The target is the bacterial addiction module toxin of the RelE/StbE family.

Target sequence: MKVRWLSRAADDLEYLYEYIAQDNPEAAASEAGKVLEAVKHLADYPASGRPGRVPGTRELVISRYIVAYRVKDGVVQILRVLHAARKWPESL

Starting nanobody, numbered sequentially along the chain: QLQLQESGPGLVKPSETLSLTCTVSGGSVSSILFLWGWIRQPPGKGLEWIGHIDHSGSTKYNPSLENRVTISVDTSKNQFSLKLSSVTAADTAVYYCARIFNYDGEITHRGQGTLVTVSS

Backbone model:
Amino acid sequence: MKVRWLSRAADDLEYLYEYIAQDNPEAAASEAGKVLEAVKHLADYPASGRPGRVPGTRELVISRYIVAYRVKDGVVQILRVLHAARKWPESL
Amino acid sequence: QLQLQESGPGLVKPSETLSLTCTVSGGSVSSILFLWGWIRQPPGKGLEWIGHIDHSGSTKYNPSLENRVTISVDTSKNQFSLKLSSVTAADTAVYYCARIFNYDGEITHRGQGTLVTVSS
Repeated sequence: MKVRWLSRAADDLEYLYEYIAQDNPEAAASEAGKVLEAVKHLADYPASGRPGRVPGTRELVISRYIVAYRVKDGVVQILRVLHAARKWPESL
Repeated sequence: QLQLQESGPGLVKPSETLSLTCTVSGGSVSSILFLWGWIRQPPGKGLEWIGHIDHSGSTKYNPSLENRVTISVDTSKNQFSLKLSSVTAADTAVYYCARIFNYDGEITHRGQGTLVTVSS
């Protein structure tokens, strides 16, 4: 199954990368890499995330981050990458 | 919020060099997560990929254009640019700059586009 990152999700990943990279660029690359690798596996296992807090979505927990995604029209769409301790938005 | 804005002359004479700049705001051309690309749409035709550049300055170009194309990045101005040499009427198009997610190769953002006409 194809995996597509929505622009908002790519922006989320950039934000978490830059936030960590201010103090530790190696850790930033490592954390972004963990997220990218976990998302790659959704191509084969699109139902491996838990049911999401927003109806119609699923969540994949990686490190301190949650990847919100959905399966639509045979595509895994990556919607957001959010910090697990952060207050969640009412819609994605 | 990320924005991409094309700038440059809208009219270029045949045999001269087309030169465009894309100014990036709300993001960084130095990001390791993205590629910075140029695409164009000739009147009445589909989109044509021109090429892209990464954070390290590594480029990839459309083979049909590669002998005439230079893409470069200026990190101090947060800009990237296109030069297309020896233009003809066939190079008349709307030119777009784009941010491409390096992981999946998909365009995440595209500028409004700028029409460049090649004419005497």

All structures and effects of sequence changes described here are computed predictions, not measurements.

## Step 1: F34K

The binder's F34, in CDR1, rests against A10 and E14 on a target helix. If F34K is applied, binding is predicted to fall steeply. The variant has no reliable placement on the target. Lysine could in principle pair with E14, but it probably cannot replace the ring as a cover for the small, nonpolar A10. The starting design remains the baseline.

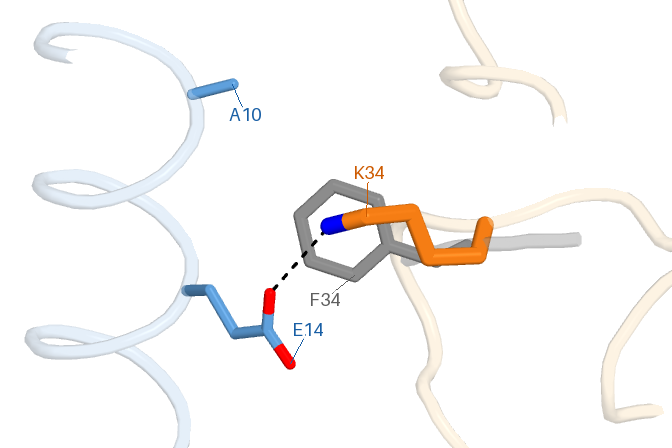
F34K beside target A10 and E14, with the old side chain in gray, the new one in orange and target residues in blue. Only one of the repeated predictions is pictured each time, with dashes for its possible hydrogen bonds; the text follows the consensus of the predictions, so the two can differ.

## Step 2: Y103L

In the binder's CDR3, Y103 lies against target L36 and K40. Predicted binding with Y103L worsens greatly, and no dependable complex emerges. Leucine is hydrophobic too, so the loss suggests that this site needs the reach or flat face of the tyrosine ring.

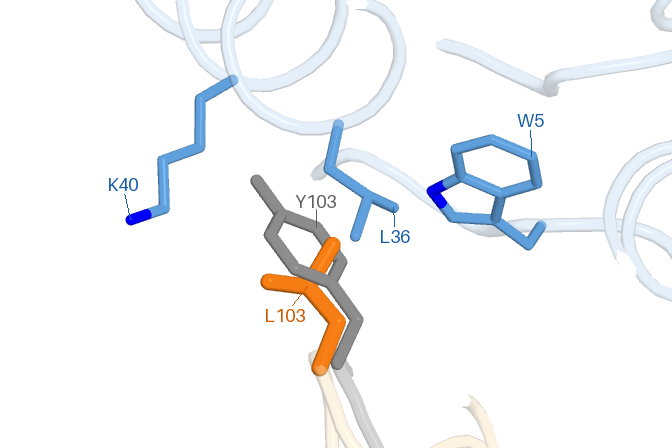
Y103L with target W5, L36 and K40.

## Step 3: F34H+R99T+H109W

This step alters the binder's F34, which covers target A10 and E14, and two CDR3 residues: R99, salt-bridged to target D11, and H109, which grazes S7 and D11. The predicted consequence for complex formation is a large loss. The new contacts are too uncertain to read, and no single swap can be blamed, although a more polar residue at 34 would fit the result of F34K.

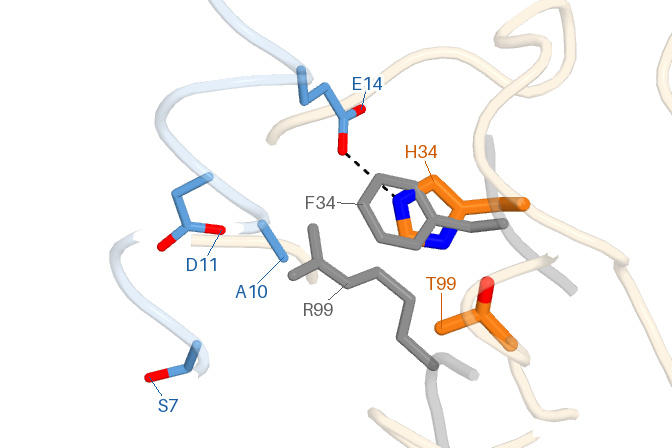
F34H and R99T near target S7, A10, D11 and E14.

## Step 4: T108Y

The binder's T108, in CDR3, sits against target S7 and hydrogen-bonds to it through its own backbone. With T108Y in place, binding is expected to go down.

The tyrosine touches target L6, S7 and A10 and bonds to the backbone of W5, while binder H109 gains a hydrogen bond to D11. Elsewhere in the binder, however, F34 leaves target A10, F101 leaves L36, and D104 loses its bond to the W5 backbone. The bulky ring seems to make its contacts at its neighbors' expense.

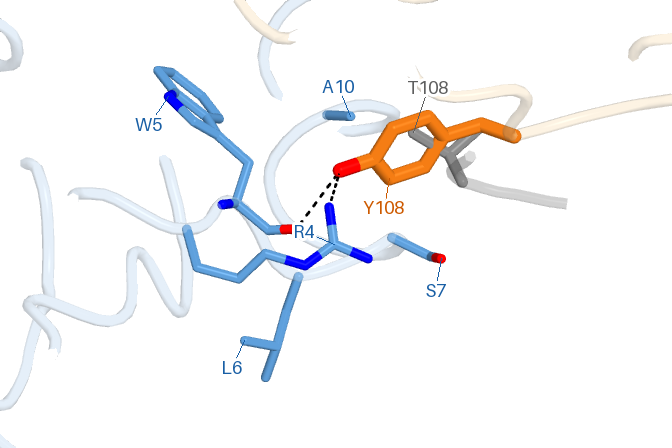
T108Y among target R4, W5, L6, S7 and A10.

## Step 5: L33I

L33, in the binder's CDR1, leans on L13 and E14 of the target helix. Modelled binding with L33I worsens. Isoleucine touches the same residues, while binder R99 gains a hydrogen bond to target S7 and binder D104 loses its bond to the W5 backbone. Branching closer to the main chain may fit the helix less well and nudge the binder out of position.

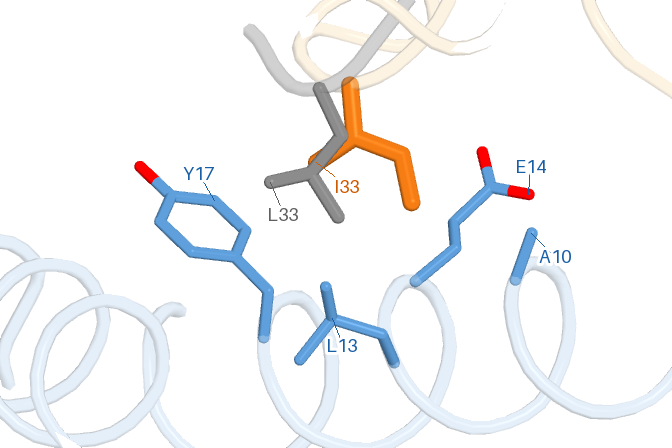
L33I with target A10, L13, E14 and Y17.

## Step 6: S31R

The binder's S31, also in CDR1, hydrogen-bonds to target E14. For complex formation, S31R brings a large predicted loss, leaving no trustworthy bound arrangement. Arginine's charge complements glutamate, but its long side chain may not fit where a small hydroxyl bonds at close range.

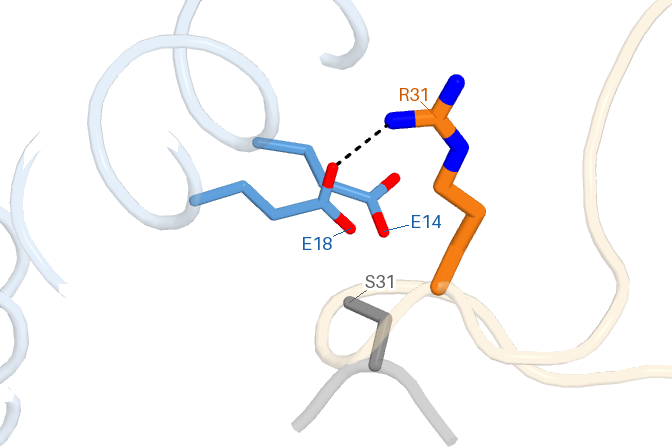
S31R near target E14 and E18.

## Step 7: S31H+R99Y+E106A

On the binder, S31 bonds to target E14, R99 pairs with D11, and E106 in CDR3 just brushes K2. If all three swaps are applied, binding is predicted to drop sharply. The binder cannot be placed with confidence, and the effects cannot be separated. Crowding at position 31 is one possibility, as with S31R.

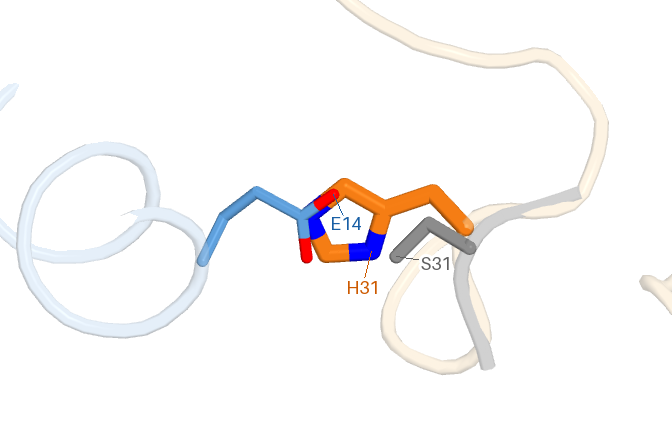
S31H beside target E14, with the variant laid onto the baseline's pose.

## Step 8: R99L

Here the binder's R99, the salt-bridge partner of target D11, changes alone. Predicted binding with R99L holds about level.

Leucine finds no lasting contact, and binder T108 loses its backbone bond to target S7. In exchange, the backbones of binder L2 and S28 bond to target D11 and E14 respectively, and L2 also rests on E14. These contacts may offset the missing salt bridge. With no clear advantage, the swap is not kept.

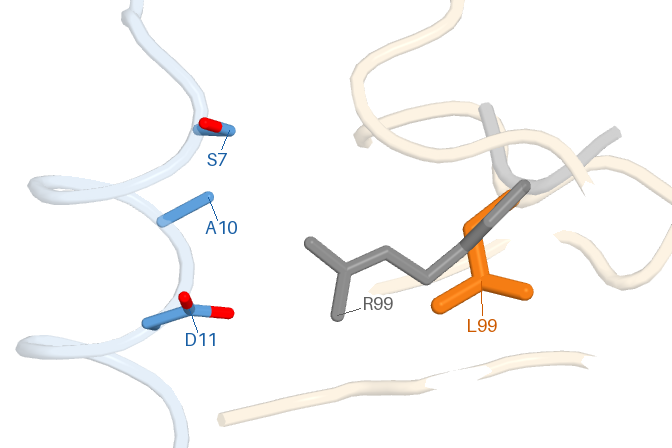
R99L with target S7, A10 and D11.

## Step 9: D104G

The binder's D104, in CDR3, hydrogen-bonds to the backbone of W5 on a target strand. The computed consequence of D104G for complex formation is a gain, and this variant becomes the baseline.

Glycine has no persistent contact with the target, so its own contacts do not explain the result. Added flexibility, or the removal of a negative charge near binder E106, may let the loop settle more comfortably.

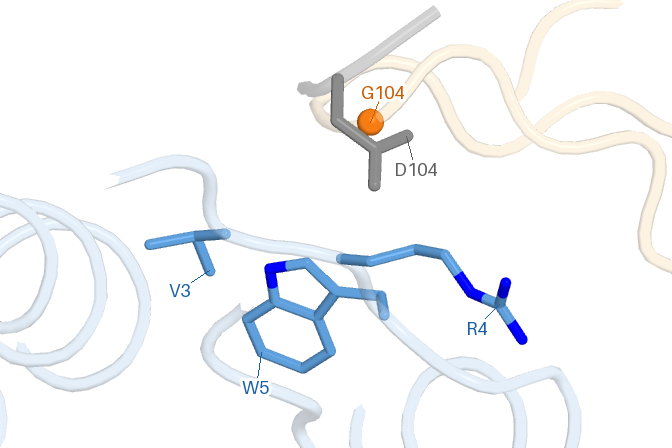
D104G alongside target V3, R4 and W5.

## Step 10: R99K

In the new baseline, binder R99 still pairs with target D11. If R99K is applied, binding is expected to decline. Lysine forms its salt bridge with target E14 instead, and binder I32 loses a contact with target A29.

Since leucine is tolerated here in the starting design, losing D11 is unlikely to be the whole cause. The redirected charge may disturb CDR1, which already gathers around E14.

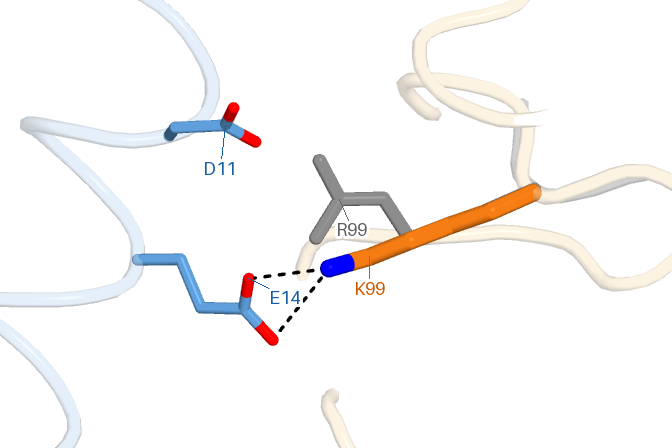
R99K with target D11 and E14.

## Step 11: E106W

With glycine at 104, the binder's E106 lies against target R4 and W5 and hydrogen-bonds to the W5 backbone. Predicted binding with E106W worsens severely, and no credible pose remains. Glutamate appears to have taken over the hold on the strand that D104 provided. Tryptophan cannot accept a hydrogen bond as a carboxylate does, and it may also be too large.

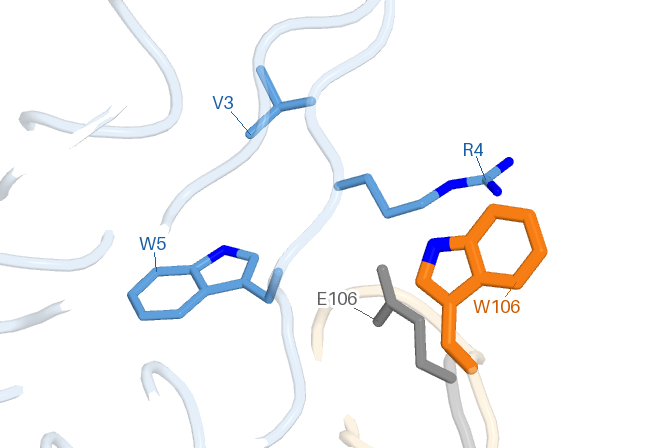
E106W alongside target V3, R4 and W5.

## Step 12: L33F

This swap returns to binder L33 and its contact with target L13 and E14. The predicted effect of L33F on complex formation is a large gain, and it joins D104G in the baseline.

Phenylalanine keeps the old contacts and extends to target Y17 and A32, although binder I32 gives up its touch on A29. The ring probably fills a hydrophobic patch between the helices that neither leucine nor isoleucine spans.

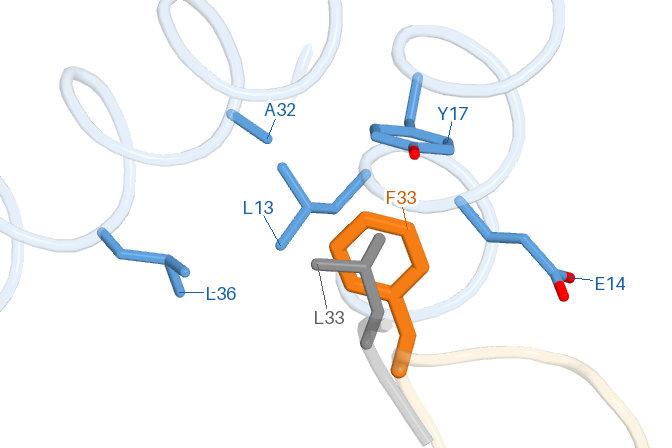
L33F among target L13, E14, Y17, A32 and L36.

## Step 13: N102A+G104D+E106G

In the binder's CDR3, N102 and G104 have no stable target partners, while E106 lies on target R4 and W5 and bonds to the W5 backbone. If these swaps are applied together, binding is predicted to go up. All three enter the baseline, undoing D104G.

The restored D104 bonds to the W5 backbone, rests on W5 and forms a salt bridge with R4. G106 only skims R4, and A102 makes no steady contact. The loop may work best with a single acidic residue facing the strand, which would also fit step 9, but no one swap can be credited.

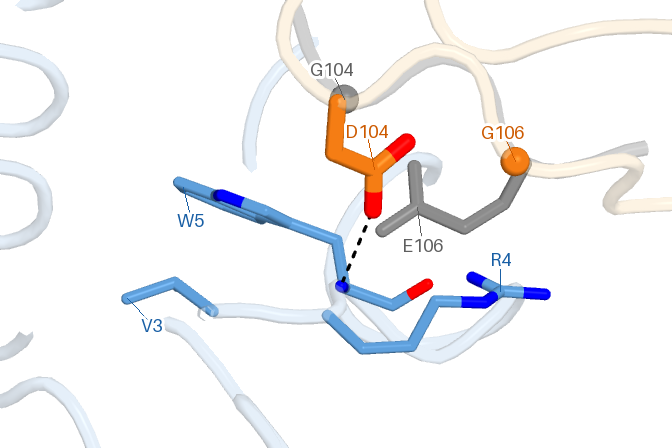
E106G and G104D alongside target V3, R4 and W5.

## Step 14: S31N+D104G+G106I

The binder's S31 bonds to target E14, D104 holds R4 and W5, and G106 lightly touches R4. Modelled binding with this combination worsens greatly, and the complex has no well-defined pose. Unlike in step 9, removing D104 now leaves no acidic residue at either 104 or 106. That is a plausible cause, though the larger side chains at 31 and 106 may contribute.

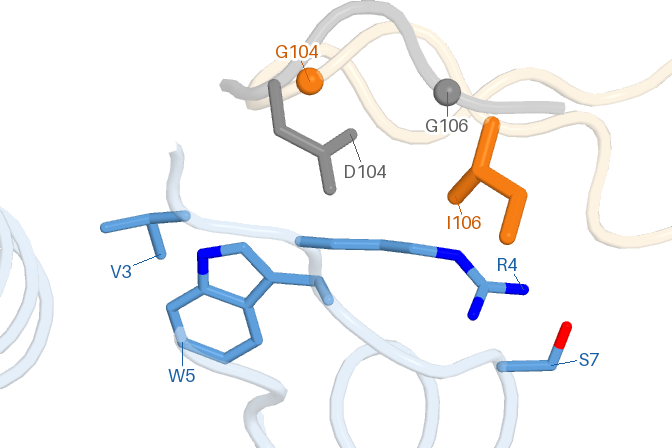
D104G and G106I near target V3, R4, W5 and S7.

## Step 15: I32D

The binder's I32, in CDR1, rests on target Y17. The expected consequence of I32D for complex formation is a loss. Aspartate hardly reaches the tyrosine, and a short, charged side chain is probably a poor substitute for a hydrocarbon surface against an aromatic ring.

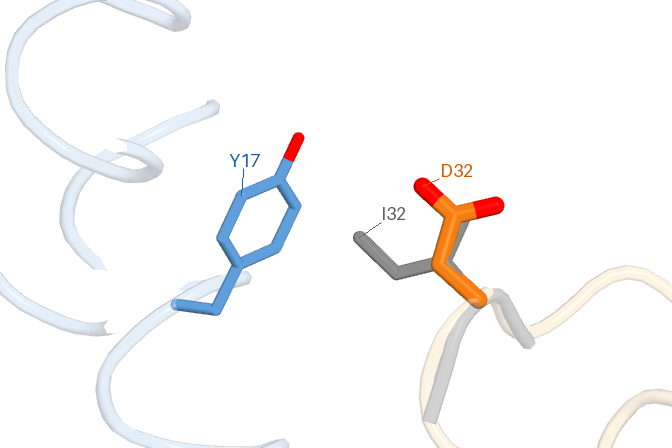
I32D beside target Y17.

## Step 16: K60N

K60, in the binder's CDR2, has no regular contact with the target. If K60N is applied, predicted binding stays essentially flat. Asparagine finds no partner either, as is natural for a position outside the interface, and the baseline keeps its lysine.

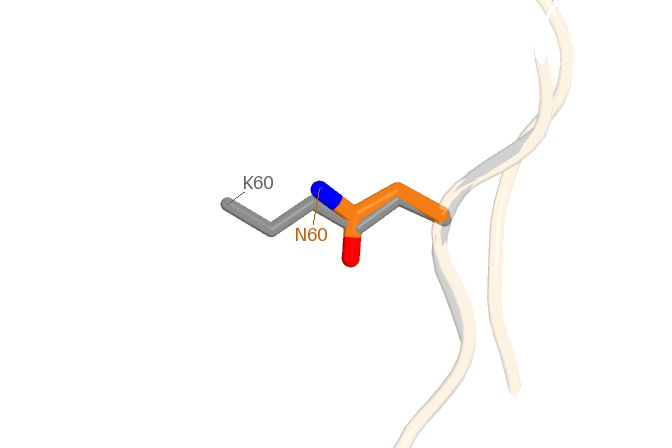
K60N, with no target residue close enough to be drawn.

## Step 17: T108S

In the current baseline, binder T108 sits against target S7. Computed binding with T108S holds roughly steady. Serine preserves that contact, which suggests that threonine's methyl group adds little and that either small residue fits where tyrosine is disruptive. The baseline retains threonine.

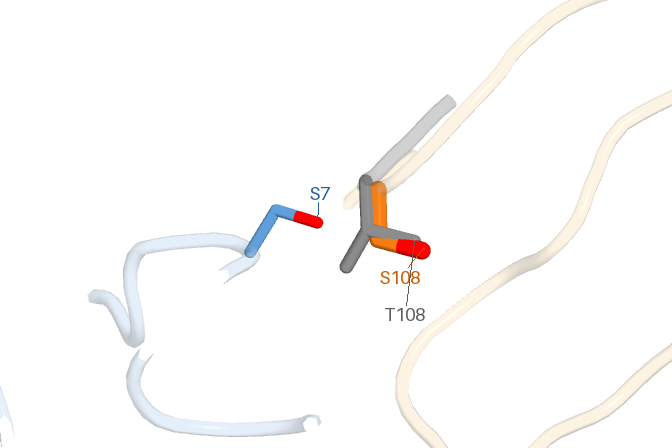
T108S beside target S7.

## Step 18: I32W

This swap puts a large aromatic side chain where binder I32 meets target Y17. For complex formation, the predicted result of I32W is a loss. Tryptophan makes only glancing contact with Y17, although binder T108 regains its backbone bond to target S7. Taken with I32D, this suggests that the position depends on compact shape as well as nonpolar character.

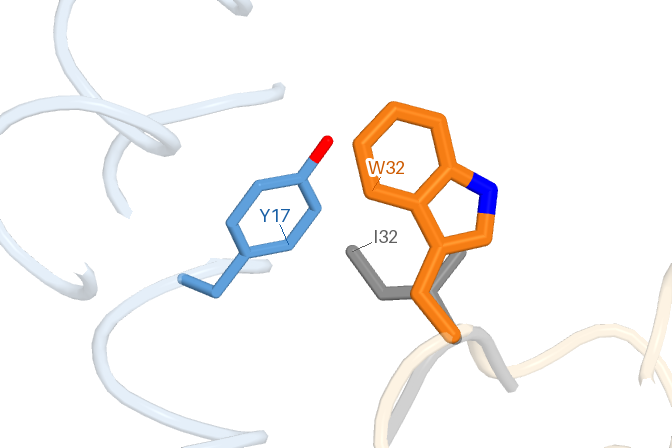
I32W beside target Y17.

## The resulting design and the target's preferences

The best design in the series is the baseline set in step 13. It differs from the start by L33F+N102A+E106G, has far better predicted binding, and has a confidently modelled interface.

Final sequence: QLQLQESGPGLVKPSETLSLTCTVSGGSVSSIFFLWGWIRQPPGKGLEWIGHIDHSGSTKYNPSLENRVTISVDTSKNQFSLKLSSVTAADTAVYYCARIFAYDGGITHRGQGTLVTVSS

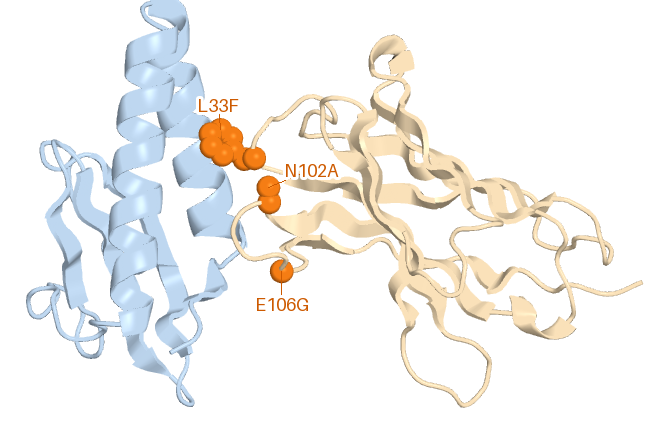
The whole final complex, with the target in pale blue, the binder in pale orange and side chains that differ from the start as orange spheres.

On the target's helices, the predictions favor a largely hydrophobic binder surface rich in aromatic rings. Phenylalanine at binder position 33, reaching target L13, E14, Y17 and A32, gives the largest single-swap gain. Around it, the preferred CDR1 has a small hydrogen-bonding serine at 31 for E14, a compact isoleucine at 32 for Y17, and phenylalanine at 34 over A10 and E14. From CDR3, Y103 covers target L36, while F101, which is never varied, lies on W5, A10 and L13.

At the target's strand, the predictions favor an acidic side chain that can bond to the W5 backbone, best supplied here by binder D104, paired with target R4 and accompanied by A102 and G106. Binder position 108 suits a small residue, threonine or serine, against target S7. Binder R99 engages S7 and D11, though leucine does about as well in the starting design, and position 60 appears to matter little.

The predictions weigh against lysine at binder positions 34 and 99, aspartate at 32, isoleucine at 33 and leucine at 103. They also disfavor bulky replacements at 31, 32, 106 and 108, and probably any loop left without an acidic residue to meet the strand.